Mutations in a minibinder directed at the UPF0235 protein DMR_21810

The target was the UPF0235 protein DMR_21810 from Desulfovibrionaceae, with the sequence: MARQASAQCVSPATGPASGDADRPVFVAPAGDGAWTLRVAVTPGGAKDALAGLAEDRLRVRLRAKAVEGQANAALTDFVARCLGVKPRQVRIISGEKSRKKTLRIETESEPDWPRAAGTGCD

The starting design was an 88-residue minibinder with the sequence: NNNPESVSERERREAFEKAKEIAQSFFERNKDSISEDSLDRLLDEVERRFGESPYLKRIYDGIEMNPAYQAVEFLKRKKAEYERARRQ

Structure prediction before any mutation:
């Protein structure tokens, strides 16, 4: 219960929320039960963490070195934990050798996406 | 064992030295304003510079993000040294 600002004094049904899908800019639907997640990876961070936005990408800092395979595996494992899905449900579909990657998430229910610099995956 | 044929030890060393040169130049231009956001900008510059020639791009792709990692580690080290020199 964290509503300090009684901002609700302005909660008129301000015009219809268009679909109420309040998805972050880095997420897009990708067909039945699938989503894409655009990320920007910074290797060599102090810990695995979500670090806000880099334009239209979710910034992800990883402890893993940029060694073939290790950073990619660490990324998919970390993202799966953040979203509450299994690692096999997360795949890199673009940018496998780049820091700017696109992931595919396969799940029946839309995950709780990270919203801002602070993440809820911890 | 199944490494793509590719990046010799000399080429790796060359890429490493170039990444450090890029990070050094970046540090000199930005040393009073280095932040975590600076890491992303440095990485963009490293990728741009390695993409300026097919030779460098092949090397960069063959060792994945290793040059980027080296640049980040170098910048973090220079920032720490700079901040230590400035305070008590």
């Amino acid at each position: 219960m964290a509503r300090q600002a009684s901002a609700q004094c302005v909660s008129p049904a301000t015009g219809p929320a268009s679909g109420d899908a309040d998805r972050p800019v880095f997420v897009a639907p990708a067909g039945d039960g699938a989503w894409t997640l655009r990320v920007a990876v910074t290797p060599g961070g102090a810990k695995d963490a979500l670090a806000g936005l880099a334009e239209d990408r979710l910034r992800v800092r990883l402890r893993a070195k940029a060694v073939e395979g290790q950073a990619n595996a660490a990324l998919t494992d970390f993202v799966a934990r953040c979203l509450g899905v299994k690692p096999r449900q997360v795949r890199i579909i673009s940018g496998e050798k780049s820091r700017k990657k696109t992931l595919r998430i396969e799940t029946e229910s839309e995950p709780d996406w990270p919203r801002a610099a602070g993440t809820g995956c911890d | 064992n199944n490494n793509p044929e590719s990046v010799s030890e000399r080429e790796r060393r060359e890429a490493f030295e170039k990444a450090k040169e890029i990070a050094q130049s970046f540090f000199e231009r930005n040393k009073d304003s280095i932040s975590e956001d600076s890491l992303d900008r440095l990485l963009d510059e490293v990728e741009r510079r390695f993409g300026e020639s097919p030779y460098l791009k092949r090397i960069y792709d063959g060792i994945e993000m290793n040059p980027a990692y080296q640049a980040v580690e170098f910048l973090k080290r220079k920032k720490a040294e700079y901040e230590r020199a400035r305070r008590q």

All structures and effects on binding described here were computed, and none was tested by experiment.

The first design, E36Q/D37S/D44R/K76L, ranked lower than the starting sequence, which remained the incumbent. It removed three acidic side chains from the binder's second helix and a lysine from its third. Neither sequence could be placed reliably on the target, so no contact explained the difference.

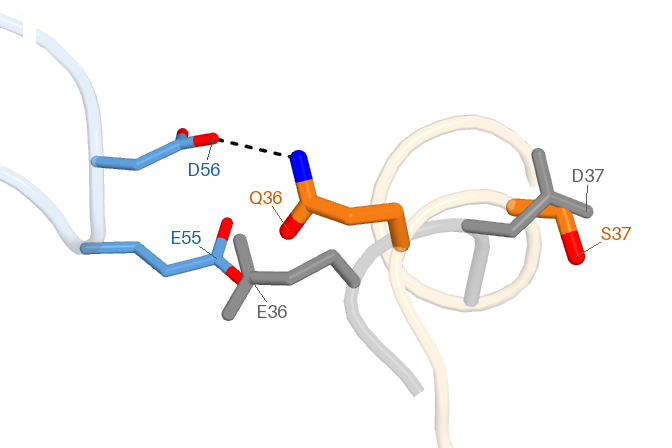
E36Q and D37S near target Glu55 and Asp56, with old side chains in gray, new ones in orange and target residues in blue. These views use one predicted model apiece and draw its polar contacts as dashes; the text counts only contacts that most of the models share.

E36P/D40T/D44N/E73Q also ranked below the start. Four binder carboxylates gave way to neutral residues, including a proline in the second helix. The loss of negative charge may have mattered, but the binding mode remained uncertain.

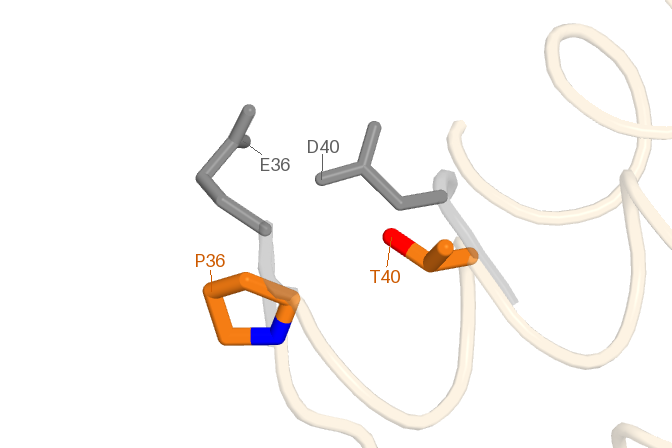
D40T and E36P, with no target residue close enough to be drawn.

E64V left the ranking essentially unchanged and was not retained. With either glutamate or the small, hydrophobic valine at this third-helix position, the binder had no well-defined placement.

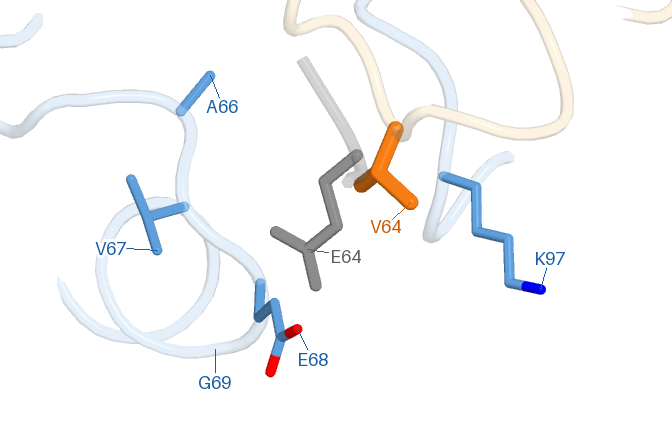
E64V with target Ala66, Val67, Glu68, Gly69 and Lys97.

The combination P4H/D37W/D40Q/E47V ranked lower than the start. Besides replacing a loop proline, it again stripped three acids from the binder's second helix, and again gave no dependable geometry from which to judge the individual mutations.

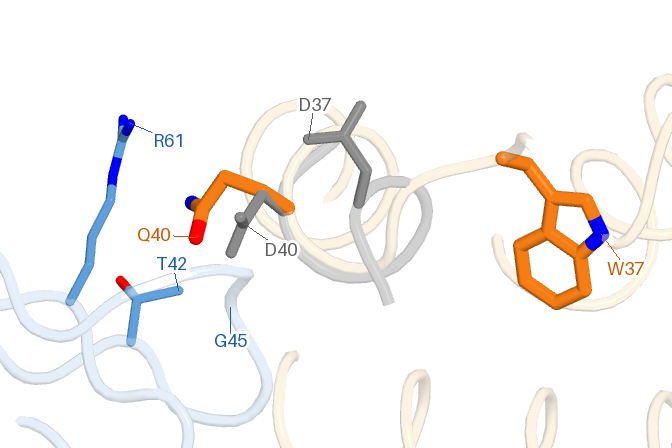
D40Q and D37W with target Thr42, Gly45 and Arg61.

D37E was predicted to stabilize the complex and became the incumbent. Lengthening this second-helix side chain by one methylene preserved its charge, and the binder now settled into a defined position, with its second and third helices against the target. Glu37 itself made no persistent contact. The benefit may therefore have been indirect, perhaps because glutamate favors a helix more than aspartate does.

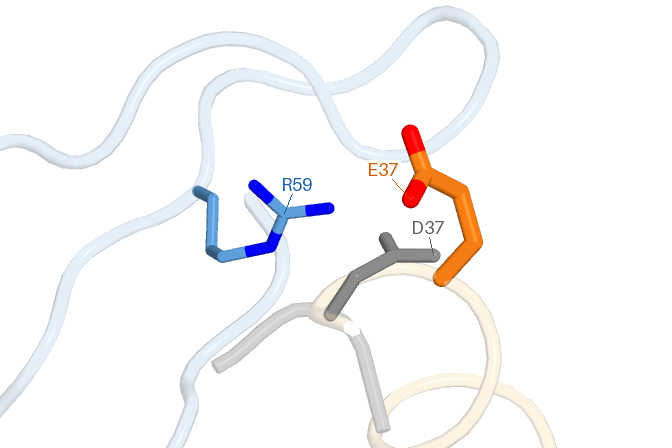
D37E with target Arg59.

On this background, E36K/L43R/E64L/A68I was predicted to destabilize the complex severely. In the incumbent, binder Glu36 formed a salt bridge with target Arg61, and binder Leu43 lay against target Thr42, Pro43 and Arg99. Binder Glu64 hydrogen-bonded to target Asn72 and the Ala71 backbone, while binder Ala68 only grazed target Pro43. The mutant had no reliable placement. Putting two positive charges near target arginines was a plausible cause, although the four effects could not be separated.

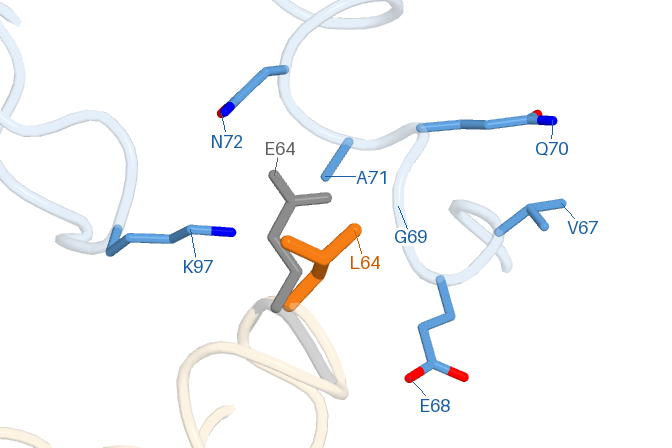
E64L with target Val67, Glu68, Gly69, Gln70, Ala71, Asn72 and Lys97.

With M65Q, the modelled interface deteriorated. Binder Met65 had rested against target Val41 and Arg99, and its replacement left the binding mode unresolved. Glutamine has a similar reach but ends in a polar amide, which probably suited the valine and the aliphatic part of the arginine less well than a thioether did.

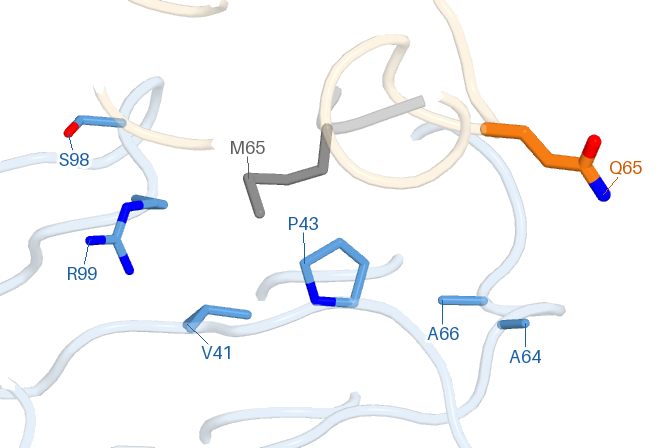
M65Q with target Val41, Pro43, Ala64, Ala66, Ser98 and Arg99.

R12Q/E47M/D61E/Y69L ranked far below the incumbent. All four original binder residues had touched the target: Arg12 formed a salt bridge with its Glu68, Glu47 hydrogen-bonded to its Ser98 and Arg99 backbone, Asp61 leaned on its Lys97, and Tyr69 covered its Pro43, Gly44 and Ala64. The mutant could not be positioned with confidence. Loss of the polar pairings, of the broad aromatic ring, or of both could have been responsible.

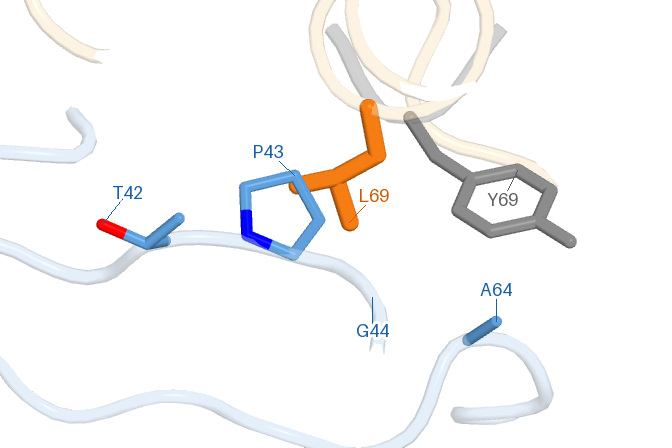
Y69L with target Thr42, Pro43, Gly44 and Ala64.

For S53D, predicted affinity was lower. Neither residue at this binder loop position made lasting contact with the target, yet the binder shifted. Its Glu36 lost the salt bridge to target Arg61 while gaining a hydrogen bond to the target's Ala46 backbone, and its Asp40 gained one to target Thr42. Binder Leu43 parted from target Pro43, and binder Asp44 lost its salt bridge to target Lys100. The cost apparently arose away from the mutated site.

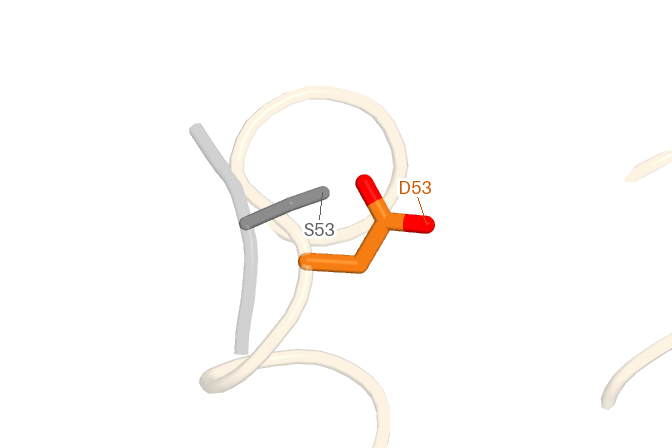
S53D, with no target residue near enough to be shown.

D40N was predicted to destabilize the complex greatly. Binder Asp40 had formed a salt bridge with target Arg59 and, through its own backbone, a hydrogen bond to target Arg99. With asparagine, the binder no longer had a defined position. Because the amide is nearly the same size as the carboxylate, the result pointed to negative charge as the property needed beside this basic surface.

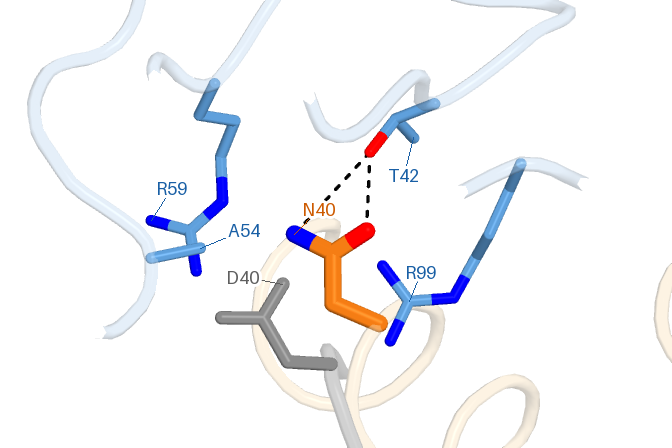
D40N with target Thr42, Ala54, Arg59 and Arg99.

E64I ranked lower than the incumbent. Binder Glu64 had touched target Gly69 and hydrogen-bonded to the target's Asn72 and Ala71 backbone, whereas isoleucine, whose side chain cannot make such bonds, lay against target Lys97. The binder moved, bringing its Glu36 onto target Gly45 and Ala46 but losing salt bridges to target Arg61 and Lys100. Nonpolar contact seemed an inadequate substitute for the polar interactions.

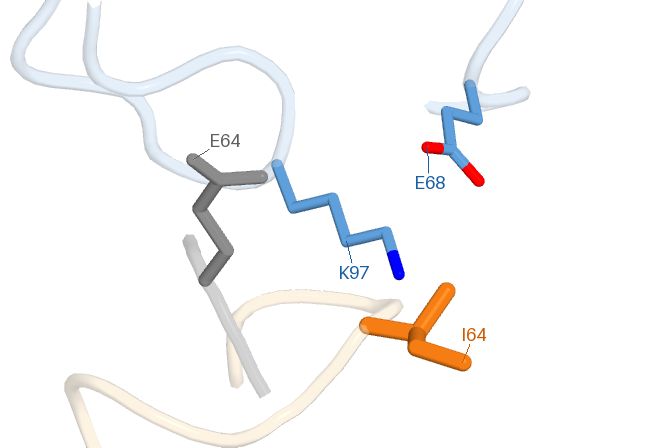
E64I with target Glu68 and Lys97.

With L43R/E47F/I63V/E64G, the modelled interface deteriorated sharply, and no dependable binding mode remained. Arginine replaced the binder leucine that had lain against target Arg99, inviting repulsion, while the hydrogen-bonding carboxylates of binder Glu47 and Glu64 were removed. Binder Ile63 had only brushed target Glu68. Glycine may also have loosened the third helix, but no single cause could be assigned.

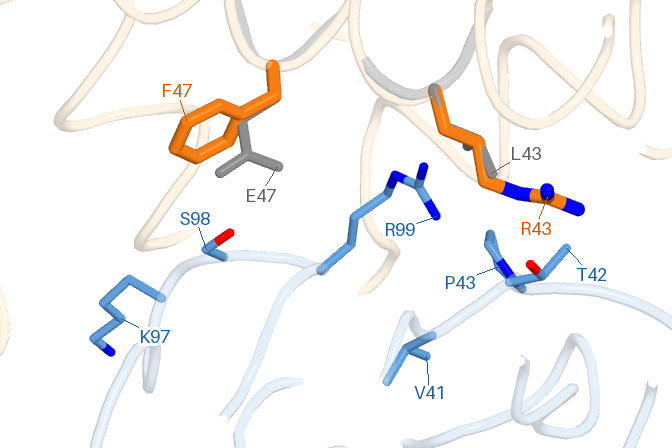
L43R and E47F with target Val41, Thr42, Pro43, Lys97, Ser98 and Arg99.

E47P gave a much lower predicted affinity. Binder Glu47 had hydrogen-bonded to target Ser98 and the backbone of target Arg99, and the proline variant could not be placed reliably. Proline both removes the carboxylate and interrupts helical hydrogen bonding, so lost contacts and a distorted second helix were both possible explanations.

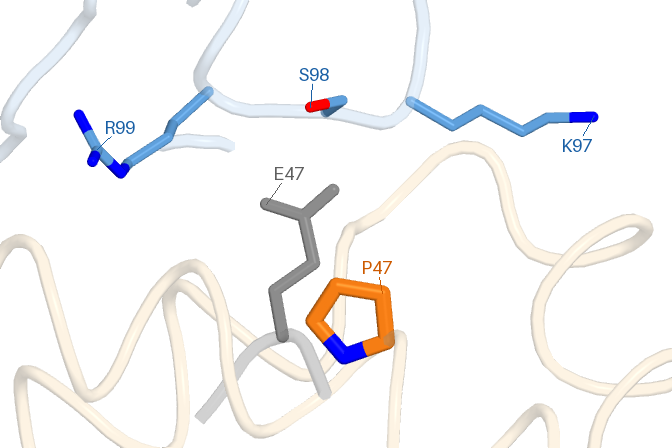
E47P with target Lys97, Ser98 and Arg99.

F50M improved the modelled interface and was carried forward with D37E. Neither side chain at this second-helix position touched the target consistently, but the binder shifted. Its Glu36 gained contact with target Gly45 and Ala46, including a hydrogen bond to the latter's backbone. Binder Glu36 and Asp40 lost their respective salt bridges to target Arg61 and Arg59, and binder Leu43 left target Pro43. Flexible methionine may have let the helices settle differently. Similar contact changes had accompanied the lower-ranked S53D and E64I, however, so they did not by themselves explain the gain.

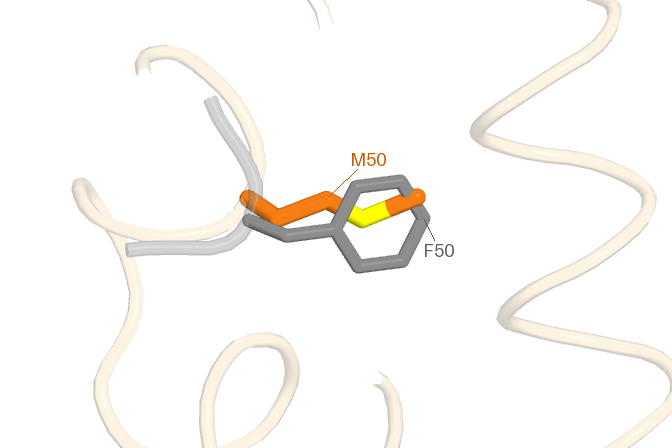
F50M, with no target residue within drawing distance.

S6Y/G62N/N66E/A80E ranked higher, and all four mutations entered the incumbent. Binder positions 6 and 80 had no lasting target contact before or after. The new Asn62 lightly touched target Lys97, and binder Glu66 grazed target Ala66 as the asparagine had. Added negative charge facing a basic site, or a steadier third helix without its glycine, might have helped, but these marginal contacts singled out no mutation.

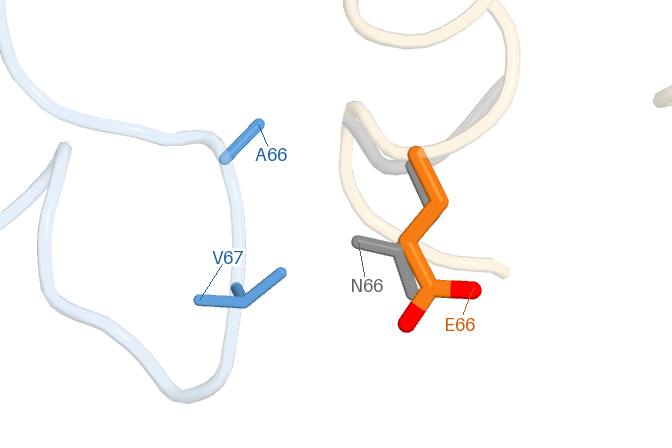
N66E with target Ala66 and Val67.

D44E was predicted to destabilize the complex. In the incumbent, binder Asp44 now formed salt bridges with both Arg59 and Arg99 of the target. Glutamate kept only the one to Arg59, and a new hydrogen bond from binder Glu64 to the backbone of target Glu68 evidently did not compensate. Since charge was conserved, the shorter side chain probably held its carboxylate better between the arginines.

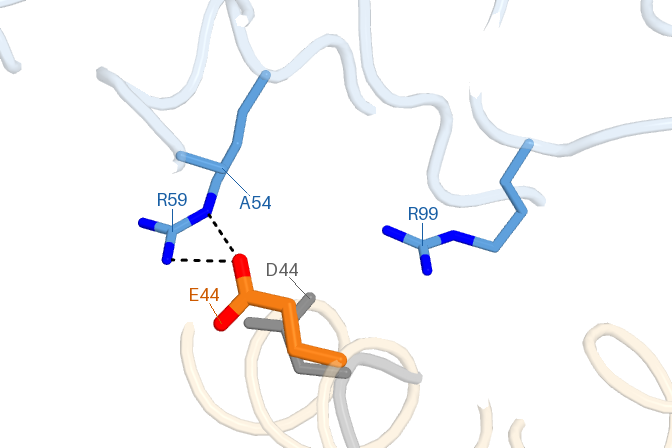
D44E with target Ala54, Arg59 and Arg99.

With P67I, predicted affinity was higher, and the mutation was retained. Neither proline nor isoleucine made a persistent target contact, but the neighboring binder Ala68 came to rest against target Pro43. Restoring a backbone amide hydrogen may have regularized the third helix and brought this small side chain closer to the target.

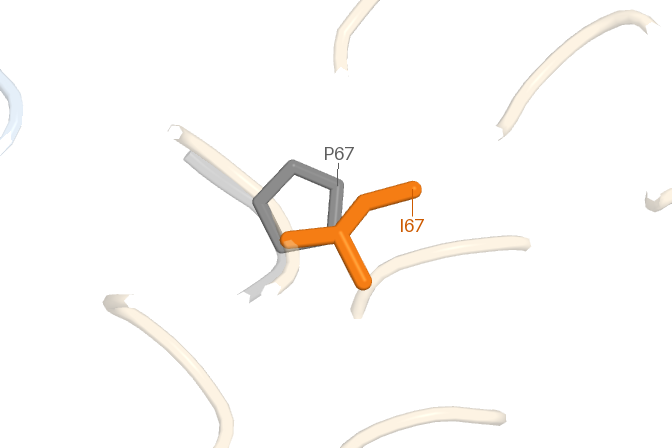
P67I, with no target residue close enough to appear.

E36W/E47R/E64A/E73R ranked far lower than the incumbent. Binder Trp36 kept contact with target Arg61 but lost the glutamate's hold on target Gly45 and Ala46. Binder Glu47 had by now paired with target Arg99 and Lys100, whereas arginine put a like charge beside Lys100. Binder Glu64 had hydrogen-bonded to target Ser98 and formed a salt bridge with target Arg99, but alanine scarcely reached that loop. Binder position 73 lost only a glancing contact with target Gly44.

Elsewhere, binder Met65 lost its backbone hydrogen bond with target Lys97 and binder Val72 left target Gly44, although binder Glu5 gained a salt bridge to Lys97. The changes together suggested a broad loss of charge complementarity.

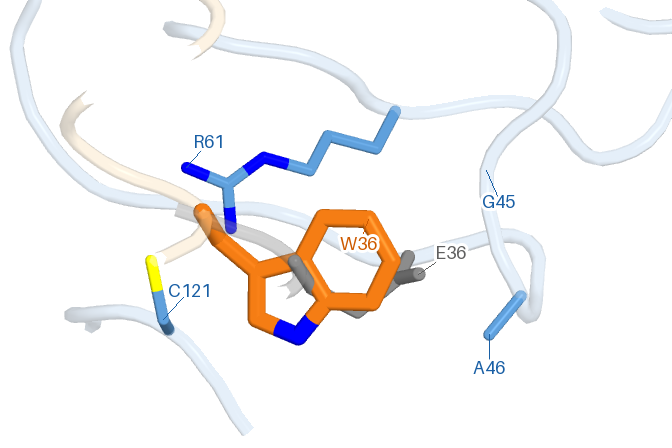
E36W with target Gly45, Ala46, Arg61 and Cys121.

S53D, introduced again on the current incumbent, ranked about the same and was not kept. Neither serine nor aspartate in this binder loop engaged the target steadily. The earlier penalty thus seemed to depend on the surrounding sequence and the binder's position.

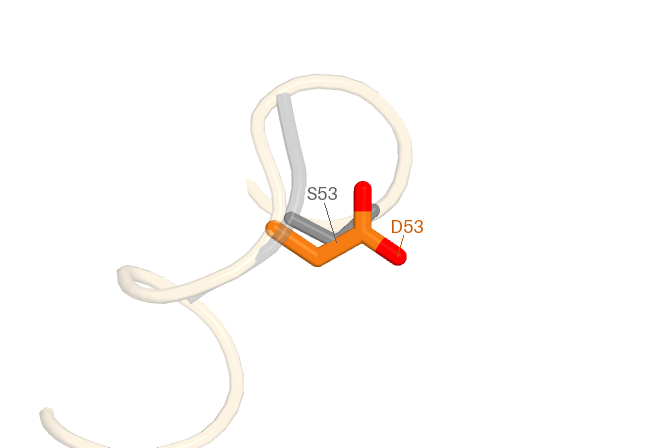
S53D, with no target residue lying near enough to be drawn.

The best design overall was S6Y/D37E/F50M/G62N/N66E/P67I/A80E, which ranked far above the start and had a confidently predicted interface. Its sequence was: NNNPEYVSERERREAFEKAKEIAQSFFERNKDSISEESLDRLLDEVERRMGESPYLKRIYDNIEMEIAYQAVEFLKRKKEEYERARRQ

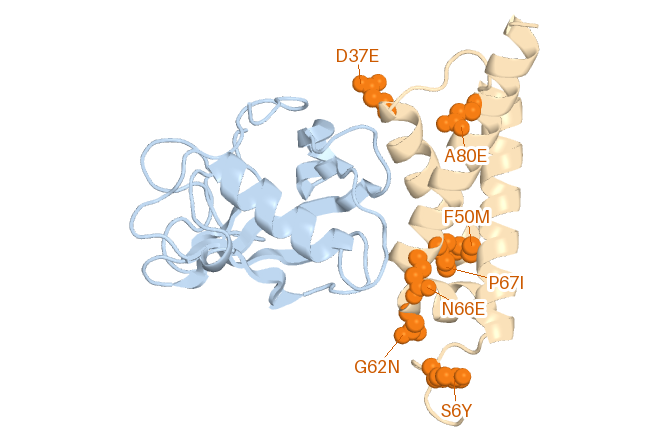
The final complex, with the target in pale blue, the binder in pale orange and side chains that differ from the start as orange spheres.

The predictions favored a binder that presented an acidic second helix to the target's basic residues. Binder Asp40 paired with target Arg61 and hydrogen-bonded to Thr42, binder Asp44 bridged target Arg59 and Arg99, and binder Glu47 engaged target Arg99 and Lys100. Binder Glu36 bonded to the target's Ala46 backbone, and Glu64, from the binder's third helix, held target Ser98 and Arg99. Single mutations most clearly supported a negative charge at position 40 and the shorter acid at 44.

Beside these charges, the models favored nonpolar and aromatic side chains over the target stretch from Val41 to Gly44, supplied by binder Leu43, Met65, Ala68, Tyr69 and Val72, of which only Met65 was tested alone. Its backbone also bonded to that of target Lys97, and binder Lys76 bonded to the backbone of target Gly44. Once the binding mode was established, the predictions disfavored neutralizing or reversing the interface acids, glutamine at 65, proline at 47, and combinations that put arginine at 43. They favored preserving the contact residues and adjusting the helices around them, as with Glu37, Met50 and Ile67.